# Substitutions in a nanobody directed at a DUF6985 domain-containing protein

## The target and its site

The target was a DUF6985 domain-containing protein from an unclassified Pseudophaeobacter, and the chain used may be one domain of it. Target sequence: MEFFFDRYFWQAQLQSEDWAAFTGGTAILLTFAPEGRDESPLRADERALADWVERNLAQQKPHVLAAIYQAYPDLRQQFFVDFDIEENIQDLPSLETMQDLVQVIDLIGVNVHQISNDGIPYVGYEFSCAWDEEHGLGVLMHRDRIVELGAADVAMTLWMVEEDLDADGS

The site combined helix, strand and loop residues. Phe79, Phe83, Ile85 and Leu92 offered hydrophobic surface, as did the strand residues Leu29, Ile108 and Val110. Acidic residues lay among them: Asp91, Asp106, Glu133 and Glu134.

The binder was a nanobody, numbered sequentially along its chain rather than by an antibody scheme. Starting sequence: QVQLVESGGGLVQPGGSLRLSCVASGFTFRFSVTNWFRQAPGKEREFVAGVYRFSGRTYYADSVKGRFTVSRDDAKNTVYLQMNSLKPEDTGVYYCKRSVVGHYYDLWGQGTQVTVSS

Computed backbone of the complex, before any changes:
């Protein structure tokens, strides 16, 4: 894939048929190292981390969606508590399947962290979501394990990656 | 890419009305925020009003509450600012800004001039 520098970040555009329902048919924006890196061009080893993510978007998708789906009932309940929803305000649906998440999330981008474990990078998925249009939704993971789920900044936060790696290696 | 174009500005007398439009071209995110800002000469940009795309909730700066109304037409990818009971202090360049979560950058329109003068 071809990287370009966008003011602050090295980024690339990816196509994924597996994620197409969640992107509105547009390319996925991949960002390398959203925190803790300078503007220098990507090294070969850094490009290899990004290539790993490109190859594994399809494999990671069911793990990402399962985590969001399992969290959704609580996120939905908190939305109603926080906003005291009036009758005529659009309601958040209850969802019957993981595939129904297409109603309430859009994939905005994917972050490849410069930190890896066993040659596998940490990956952050960023979503916009119906229950929090201001802060969004982020899923940080390593291989098939969910490290953290929260607001969209979770997907780009380097100290969380460093903490997870330290806990694994200590 | 999303581009934002404002229109509808002009010269109006105090007490008059204007309706501004912010047209988005390209694709449109379902879960996003559109805000209006304004900038008077020699001053910083200030928030005026905004609307959430999905929920439809609106919110306003205290200085414009009751006089300004934000609305939208999703079929036209357009957000409107209806400005009533205009005052000289409403004079400035009005900008729309679109916020999408994640790698958010300030996506601003070019601005449209509003001048309130007798």
């Amino acid at each position: 894939m071809e990287f370009f520098f966008d003011r602050y970040f090295w980024q690339a555009q990816l196509q994924s048929e597996d994620w197409a329902a969640f992107t509105g048919g547009t390319a996925i924006l991949l960002t390398f190292a959203p925190e803790g890196r300078d503007e220098s061009p990507l090294r070969a080893d850094e490009r290899a981390l990004a290539d790993w993510v490109e190859r594994n978007l399809a494999q990671q998708k069911p793990h990402v969606l399962a985590a969001i789906y399992q969290a959704y009932p609580d996120l939905r309940q908190q939305f109603f508590v926080d906003f005291d929803i009036e009758e005529n305000i659009q309601d958040l649906p209850s969802l019957e399947t993981m595939q129904d998440l297409v109603q309430v999330i859009d994939l905005i981008g994917v972050n490849v962290h410069q930190i890896s474990n066993d040659g596998i990078p940490y990956v952050g998925y960023e979503f916009s979501c119906a229950w929090d249009e201001e802060h969004g939704l982020g899923v940080l993971m390593h291989r098939d394990r969910i490290v953290e789920l929260g607001a969209a900044d979770v997907a780009m936060t380097l100290w969380m990656v460093e903490e997870d790696l330290d806990a694994d290696g200590s | 890419q999303v581009q934002l174009v404002e229109s509808g500005g002009g010269l109006v007398q105090p007490g008059g009305s204007l309706r501004l439009s912010c047209v988005a071209s390209g694709f449109t995110f379902r879960f996003s925020v559109t805000n209006w800002f304004r900038q008077a000469p020699g001053k910083e940009r200030e928030f005026v009003a905004g609307v959430y795309r999905f929920s439809g909730r609106t919110y306003y700066a205290d200085s414009v509450k009751g006089r300004f109304t934000v609305s939208r037409d999703d079929a036209k990818n357009t957000v409107y600012l209806q400005m009533n009971s205009l005052k000289p202090e409403d004079t400035g360049v009005y900008y729309c800004k679109r916020s999408v979560v994640g790698h958010y950058y300030d996506l601003w329109g070019q601005g449209t001039q509003v001048t309130v003068s007798s």

Structures and outcomes alike were computed, not measured. Each change in binding reported here is a shift in how a structure prediction model scored the variant's interface. The starting design served as the first running best, although the model could not place it on the target with confidence.

## The tips of CDR1 and CDR2

Trial 1 combined two substitutions, F31M in CDR1 and F54Y in CDR2. The variant was predicted to bind worse, and the starting design was kept. Neither design was placed reliably, so no contacts are available to explain the result. Methionine replaced an aromatic ring with a flexible chain, while tyrosine kept the ring and added a hydroxyl; the two effects cannot be separated.

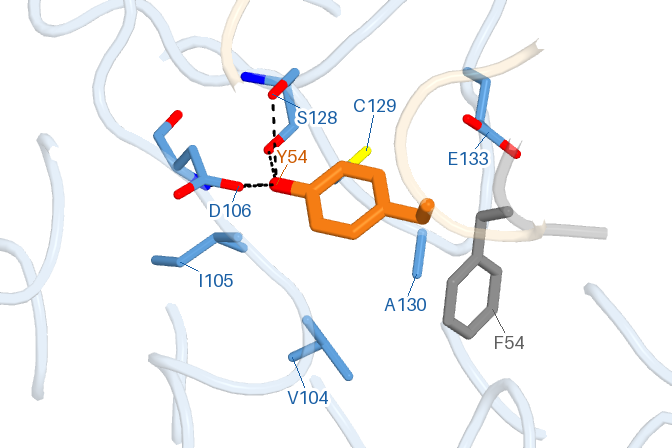
F54Y in trial 1, with the old side chain in gray, the new one in orange and target residues including Ala130 and Glu133 in blue. In every panel, a dashed line is a polar contact in that particular model; the description keeps to bonds found in a majority of the models.

Trial 2 tested F31V alone. It was inferior by the score, and the running best did not change. Valine is smaller than phenylalanine and has no ring, which may have counted against it, but without a dependable pose this remains a guess from size and shape.

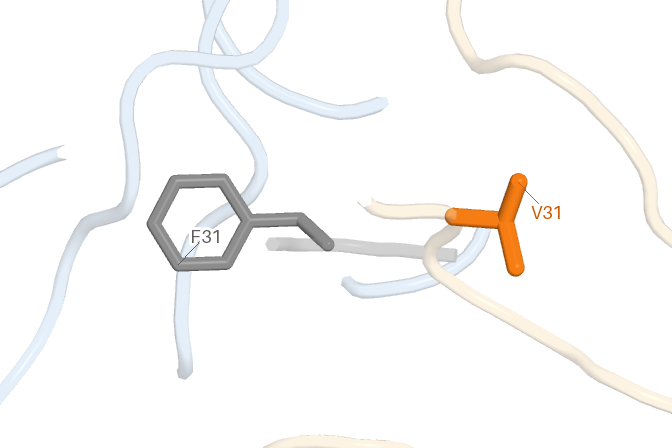
F31V in trial 2, with the old binder laid onto the new pose and no target residue close enough to be drawn.

Trial 3 paired F31W with S55Y, the latter in CDR2. Predicted affinity decreased, and the starting design was again retained. Both substitutions introduced larger aromatic side chains. No trustworthy contacts were available to show which of them, if either, was responsible.

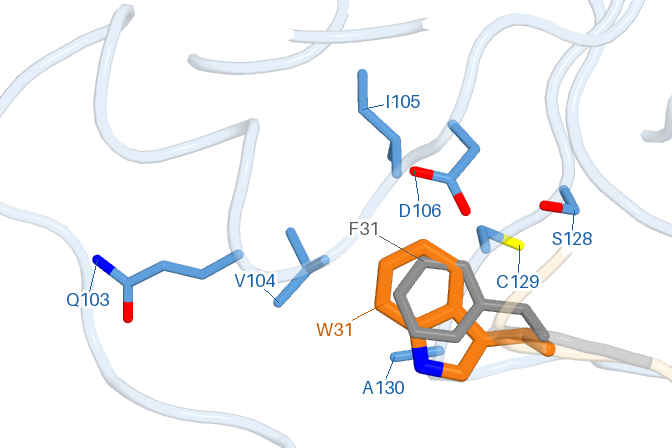
F31W in trial 3, with target residues including Val104, Ile105 and Asp106 drawn.

## The CDR3 tip

Trial 4 changed CDR3 through H103P and Y105F. The score was essentially level with that of the running best, so the pair was not carried forward. Proline removed a polar ring and phenylalanine removed a hydroxyl, yet the uncertain poses gave no basis for interpreting either change.

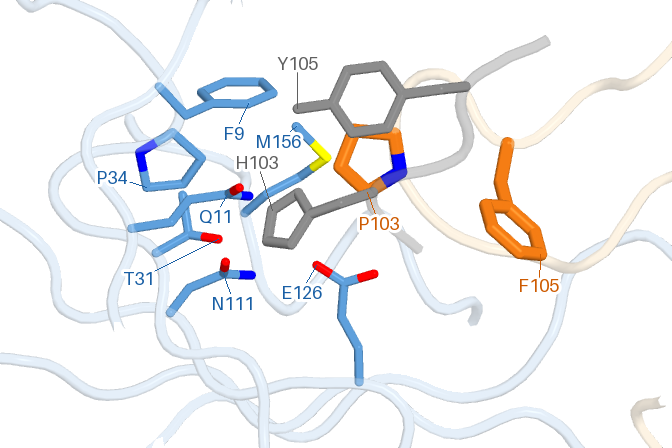
H103P and Y105F in trial 4, with target residues including Phe9, Asn111 and Glu126 drawn.

## Positions 29, 55 and 57

Trial 5 joined F29Y in CDR1 to S55H in CDR2. Computed binding went up by a large margin, and this variant became the running best. The model now placed the binder with confidence: Tyr29 packed against the target's Ile108, while His55 packed against Phe79 and Phe83 and hydrogen-bonded to Glu133. Histidine, larger than serine and both aromatic and polar, plausibly suited that mixed surroundings, but the pair was tested together and the credit cannot be divided.

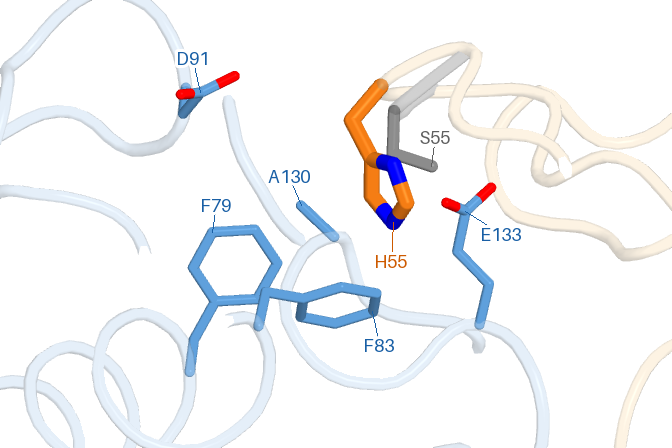
S55H in trial 5, with target residues Phe79, Phe83, Asp91, Ala130 and Glu133 drawn.

Trial 6 tested R57F in CDR2. This single substitution was predicted to be helpful and was carried forward. Arg57 had packed against the target's Phe83 and Ile85 and formed a salt bridge with Asp91. Phe57 gave up the salt bridge but packed against Phe79, Phe83 and Ile85. A likely reason is that an uncharged aromatic ring suited this hydrophobic patch better. Nearby, His55 lost its packing on Phe83 but gained packing on Asp91 and a side-chain hydrogen bond to the backbone of Ala130. Tyr105 lost its packing on the target's Arg7.

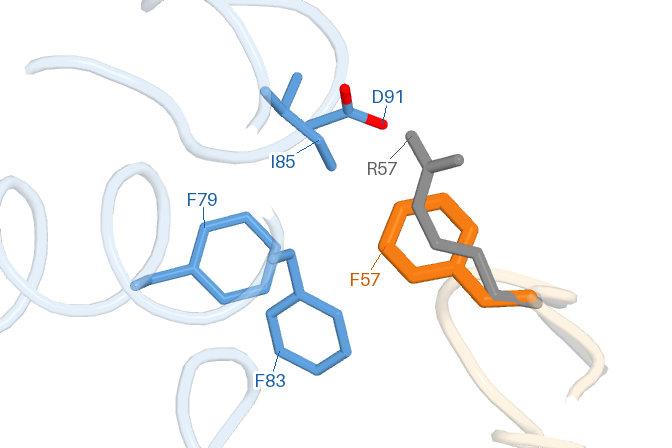
R57F in trial 6, with target residues Phe79, Phe83, Ile85 and Asp91 drawn.

## The far side of CDR3 and the CDR1 turn

Trial 7 tested Y105F alone. It was predicted to be harmless, with no real difference in score, and the running best stayed in place. Tyr105 had packed against the target's Tyr8, whereas Phe105 made no lasting contact. Val101 also lost its packing on Ile108. The level score suggests that the contact at position 105 contributed little.

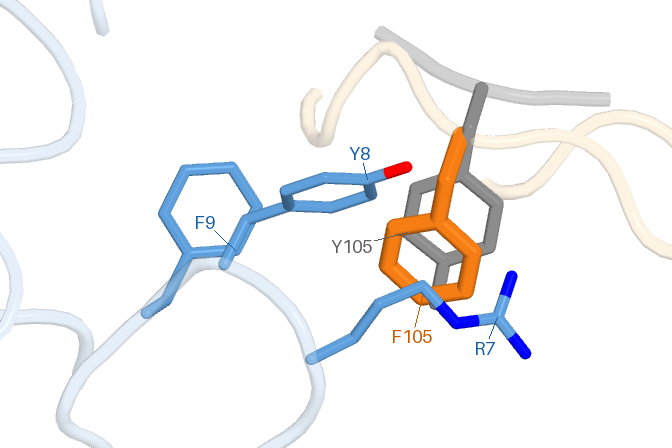
Y105F in trial 7, with target residues Arg7, Tyr8 and Phe9 drawn.

Trial 8 tested S32P in CDR1. It was far inferior by the score, and the running best was kept. The backbone of Ser32 had hydrogen-bonded to Glu133; Pro32 instead packed against the target's Ser128, and the whole pose shifted. Arg30 lost its side-chain hydrogen bond to the backbone of Val102, and Phe31 lost its packing on Val104 and Ile105. New contacts did not make up for this: Phe27 packed against Gln13 and Leu29, and Arg53 formed a salt bridge with Asp106. Proline's rigid ring restricts the backbone, which may be why the loop could not hold its earlier arrangement.

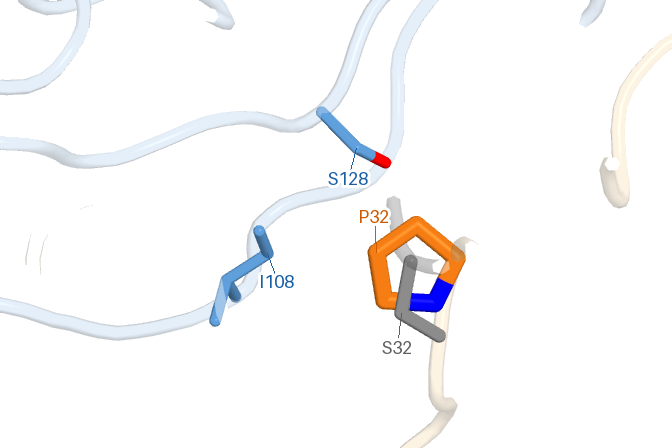
S32P in trial 8, with the old binder laid onto the new pose and target residues Ile108 and Ser128 drawn.

## CDR1 and CDR3 near Ile108

Trial 9 combined Y29L with G102Y. The variant was predicted to bind much worse and was set aside. Tyr29 had packed against Ile108, and Gly102 had made only slight contact with the target's Glu126, Ala152 and Met156. With both changes, the confident pose was lost. Tyrosine is far bulkier than glycine and may have been hard to accommodate, but the loss of the ring at position 29 could equally have mattered.

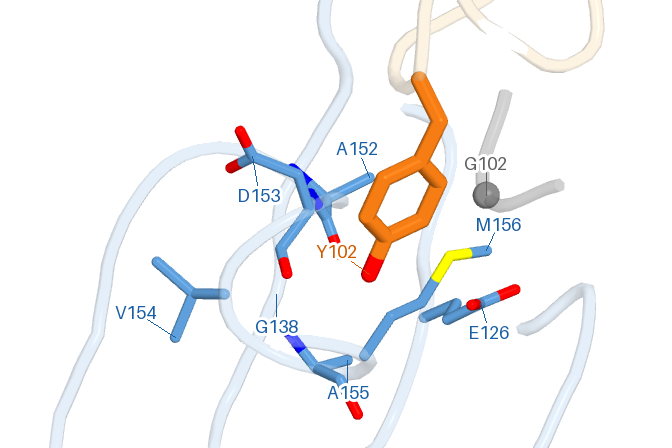
G102Y in trial 9, with the variant laid onto the earlier design's pose and target residues including Glu126, Ala152 and Met156 drawn.

Trial 10 tested V101G in CDR3. Predicted affinity increased, and glycine was carried forward. Val101 had packed against the target's Ile108 and Gly136; Gly101 kept only light contact with Glu134, His135, Gly136 and Ala152. The contacts therefore do not explain the gain. Glycine's small size may have relieved crowding, though nothing in the pose proves it.

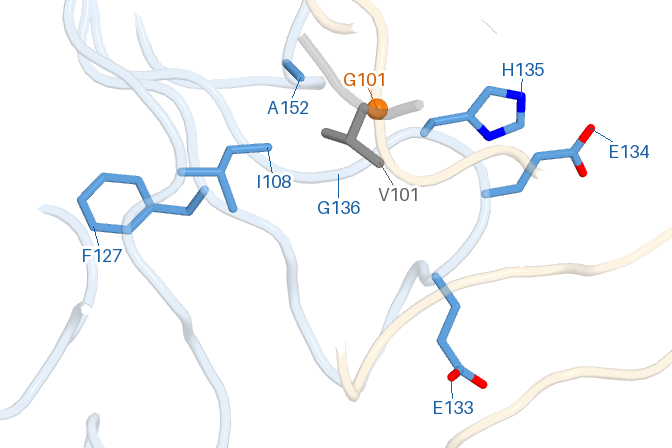
V101G in trial 10, with target residues including Ile108, Glu134 and Gly136 drawn.

## CDR2 against the helix and the acidic loop

Trial 11 combined H55S with F57R, restoring the starting residues at both positions. Computed binding went down sharply, and the running best was unchanged. His55 had packed against Phe79, Asp91 and Leu92, with a side-chain hydrogen bond to the backbone of Ala130 and a backbone hydrogen bond to Glu133. Ser55 made only slight contact with Phe83 and Glu133. Phe57 had packed against Phe79, Phe83 and Ile85, whereas Arg57 kept only Phe83. Serine is probably too small to replace histidine's contacts, though both positions lost ground and their shares are unknown.

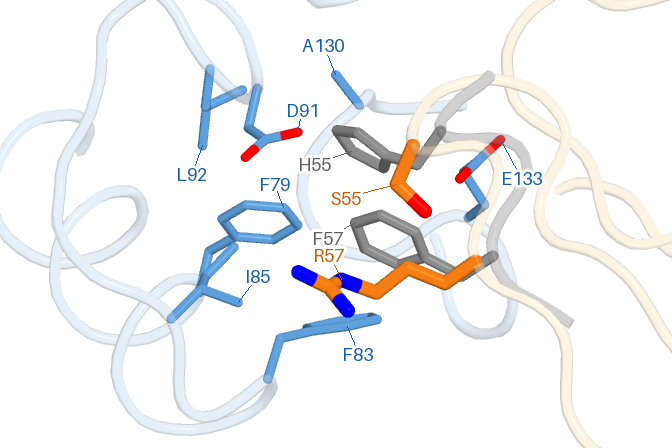
H55S and F57R in trial 11, with target residues including Phe79, Asp91 and Glu133 drawn.

Trial 12 combined S32N in CDR1 with Y52R in CDR2. The pair was predicted to be very harmful and was not kept. The backbone of Ser32 had hydrogen-bonded to Glu133, and Tyr52 had packed against Phe83 and Glu133; the variant had no reliable pose. Arginine could in principle attract the nearby acids, but it lacks tyrosine's aromatic ring for Phe83. The trial does not show which substitution did the damage.

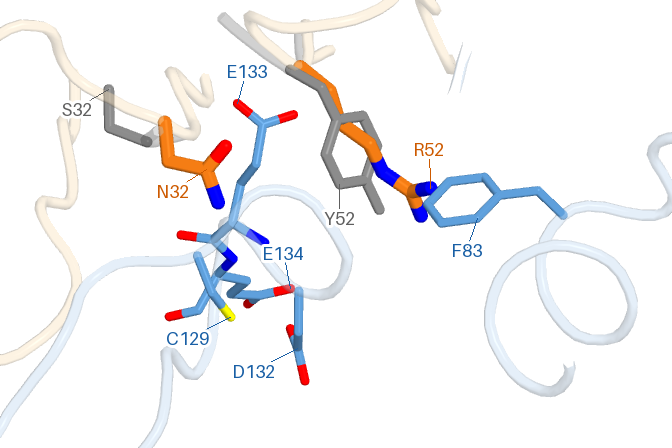
Y52R and S32N in trial 12, with the variant laid onto the earlier design's pose and target residues including Phe83 and Glu133 drawn.

## Aromatic positions in CDR1 and CDR3

Trial 13 tested F31L alone. It was predicted to bind far worse, and Phe31 was retained. Phe31 had packed against a run of target residues, Val104, Ile105, Asp106, Ser128, Cys129 and Ala130; with leucine the confident pose disappeared. Leucine is hydrophobic too, so the missing aromatic ring is a plausible cause.

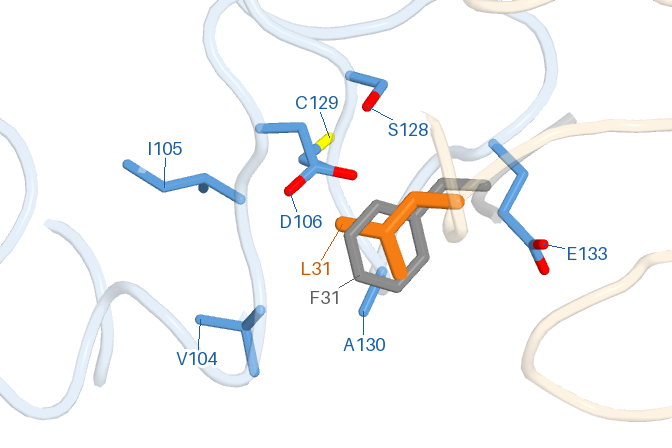
F31L in trial 13, with target residues including Val104, Ile105 and Ser128 drawn.

Trial 14 combined Y104F with Y105F in CDR3. The variant was superior by the score and became the running best. Tyr104 had made only slight contact with Leu29 and Glu126, while Phe104 packed against Leu29, Thr31, Ile108, Gly109, Val110, Asn111 and Glu126. Losing the hydroxyl probably suited this largely nonpolar surface. Tyr105 had only grazed the target's Asp6 and Arg7, and Phe105 made no steady contact. Elsewhere, Val100 gained packing on Ile108 and Ser128, and His103 on Phe9. Since Y105F alone had been neutral in an earlier background, position 104 is the likelier source of the gain, but Y104F was never isolated.

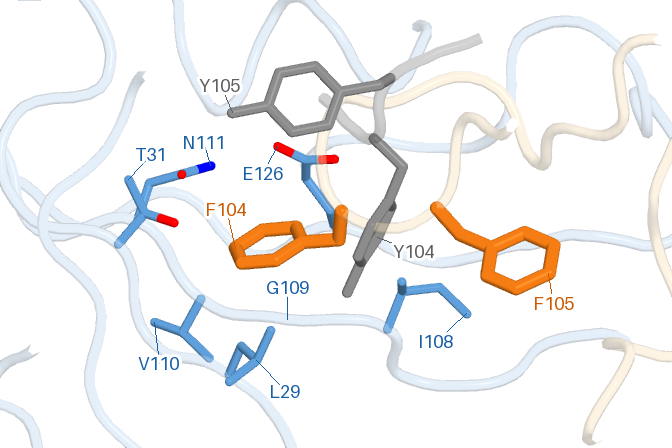
Y104F and Y105F in trial 14, with target residues including Leu29, Ile108 and Val110 drawn.

## Phe31 and its CDR2 neighbours

Trial 15 combined F31W with Y52F. Predicted affinity decreased greatly, and the running best was kept. Phe31's broad packing and Tyr52's contacts with Phe83 and Glu133 were lost along with the confident pose. Tryptophan's greater size may have been poorly tolerated, but the removal of tyrosine's hydroxyl cannot be excluded as a cause.

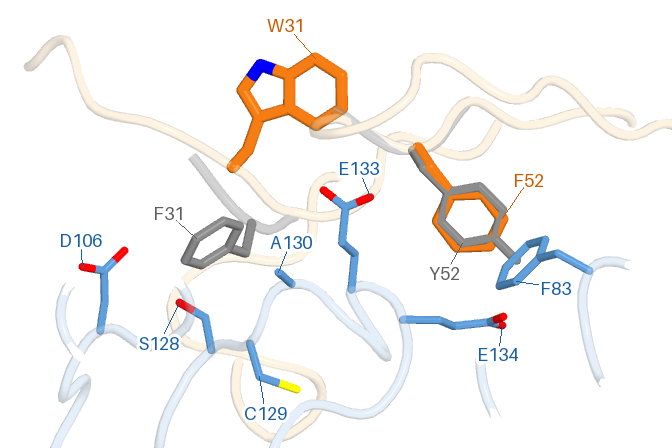
F31W and Y52F in trial 15, with the variant laid onto the earlier design's pose and target residues including Phe83, Ser128 and Glu133 drawn.

Trial 16 combined F31G with Y52H. By the score it was much inferior, so neither substitution was adopted. Gly31 made only slight contact with Ser128, Cys129 and Glu133, and His52 kept Glu133 but lost Phe83. Glycine has no side chain with which to replace phenylalanine's packing, a probable part of the loss. Arg30 exchanged its side-chain hydrogen bond to the backbone of Ile105 for packing on Gln103 and a backbone hydrogen bond to Asp106, and Tyr29 gained packing on Ser128. In CDR3, His103 lost its backbone hydrogen bond to Glu126, and Phe104 its packing on Val110.

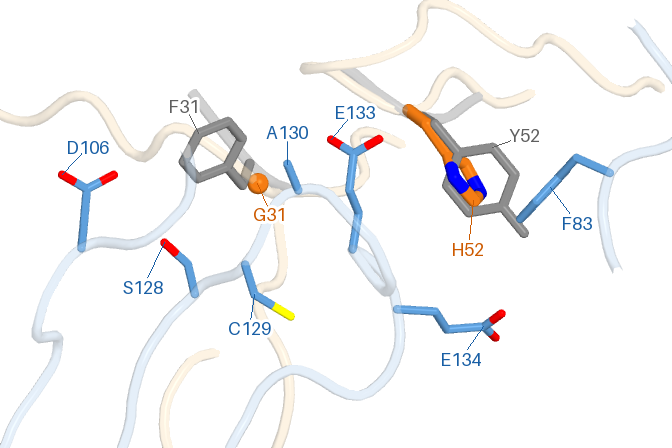
F31G and Y52H in trial 16, with target residues including Phe83, Ser128 and Glu133 drawn.

Trial 17 combined F31W with H55R. The pair was predicted to be strongly harmful, and the running best stood. The pose changed, and Trp31 made no steady contact. Arg55 packed against Asp91 and Glu133, hydrogen-bonded through its side chain to the backbone of Asp91, and kept the backbone hydrogen bond to Glu133. Its positive charge suited these acids, but that evidently did not offset the losses elsewhere.

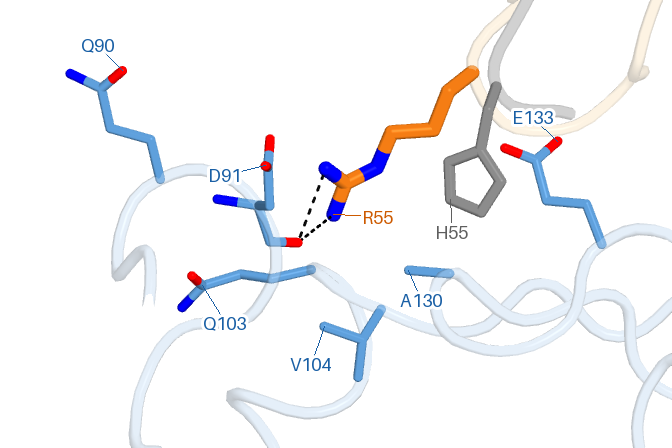
H55R in trial 17, with the old binder laid onto the new pose and target residues including Asp91, Ala130 and Glu133 drawn.

## The complete interface

The best design overall was the variant from trial 14, predicted to bind far better than the start. It carried F29Y, S55H, R57F, V101G, Y104F and Y105F. Final sequence: QVQLVESGGGLVQPGGSLRLSCVASGFTYRFSVTNWFRQAPGKEREFVAGVYRFHGFTYYADSVKGRFTVSRDDAKNTVYLQMNSLKPEDTGVYYCKRSVGGHFFDLWGQGTQVTVSS

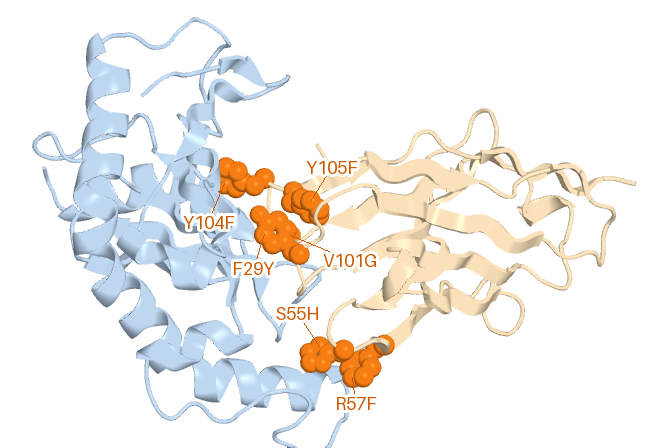
The whole final complex, with the target in pale blue, the binder in pale orange and the side chains that differ from the start as orange spheres.

## What this target wants from a binder

The predictions favor an aromatic anchor at position 31 of the binder. Phenylalanine packed there across Val104 to Ala130 of the target, and every replacement tried scored worse; valine and leucine did so alone, while methionine, tryptophan and glycine were tested only in pairs. Beside it, Ser32 is best left unchanged: proline was strongly unfavorable, and asparagine failed in a pair. Arg30, never varied, paired with the target's Asp106.

In CDR2, position 57 favors a hydrophobic aromatic side chain against Phe79, Phe83 and Ile85; the isolated change from arginine supports this. Position 55 appears to favor histidine, which combines packing with hydrogen bonding, and Tyr52 appears worth keeping, though neither was tested alone. Charge that matches the nearby acids was not enough by itself, as arginine at 55 and 57 showed.

In CDR3, phenylalanine at 104 probably suits the strand surface around Ile108, glycine is favored at 101, and bulk at 102 looks risky. Position 105 tolerates tyrosine or phenylalanine. Overall, the predictions favor well-placed aromatic side chains over added charge, and advise against proline at position 32 or shrinking the side chain at position 31.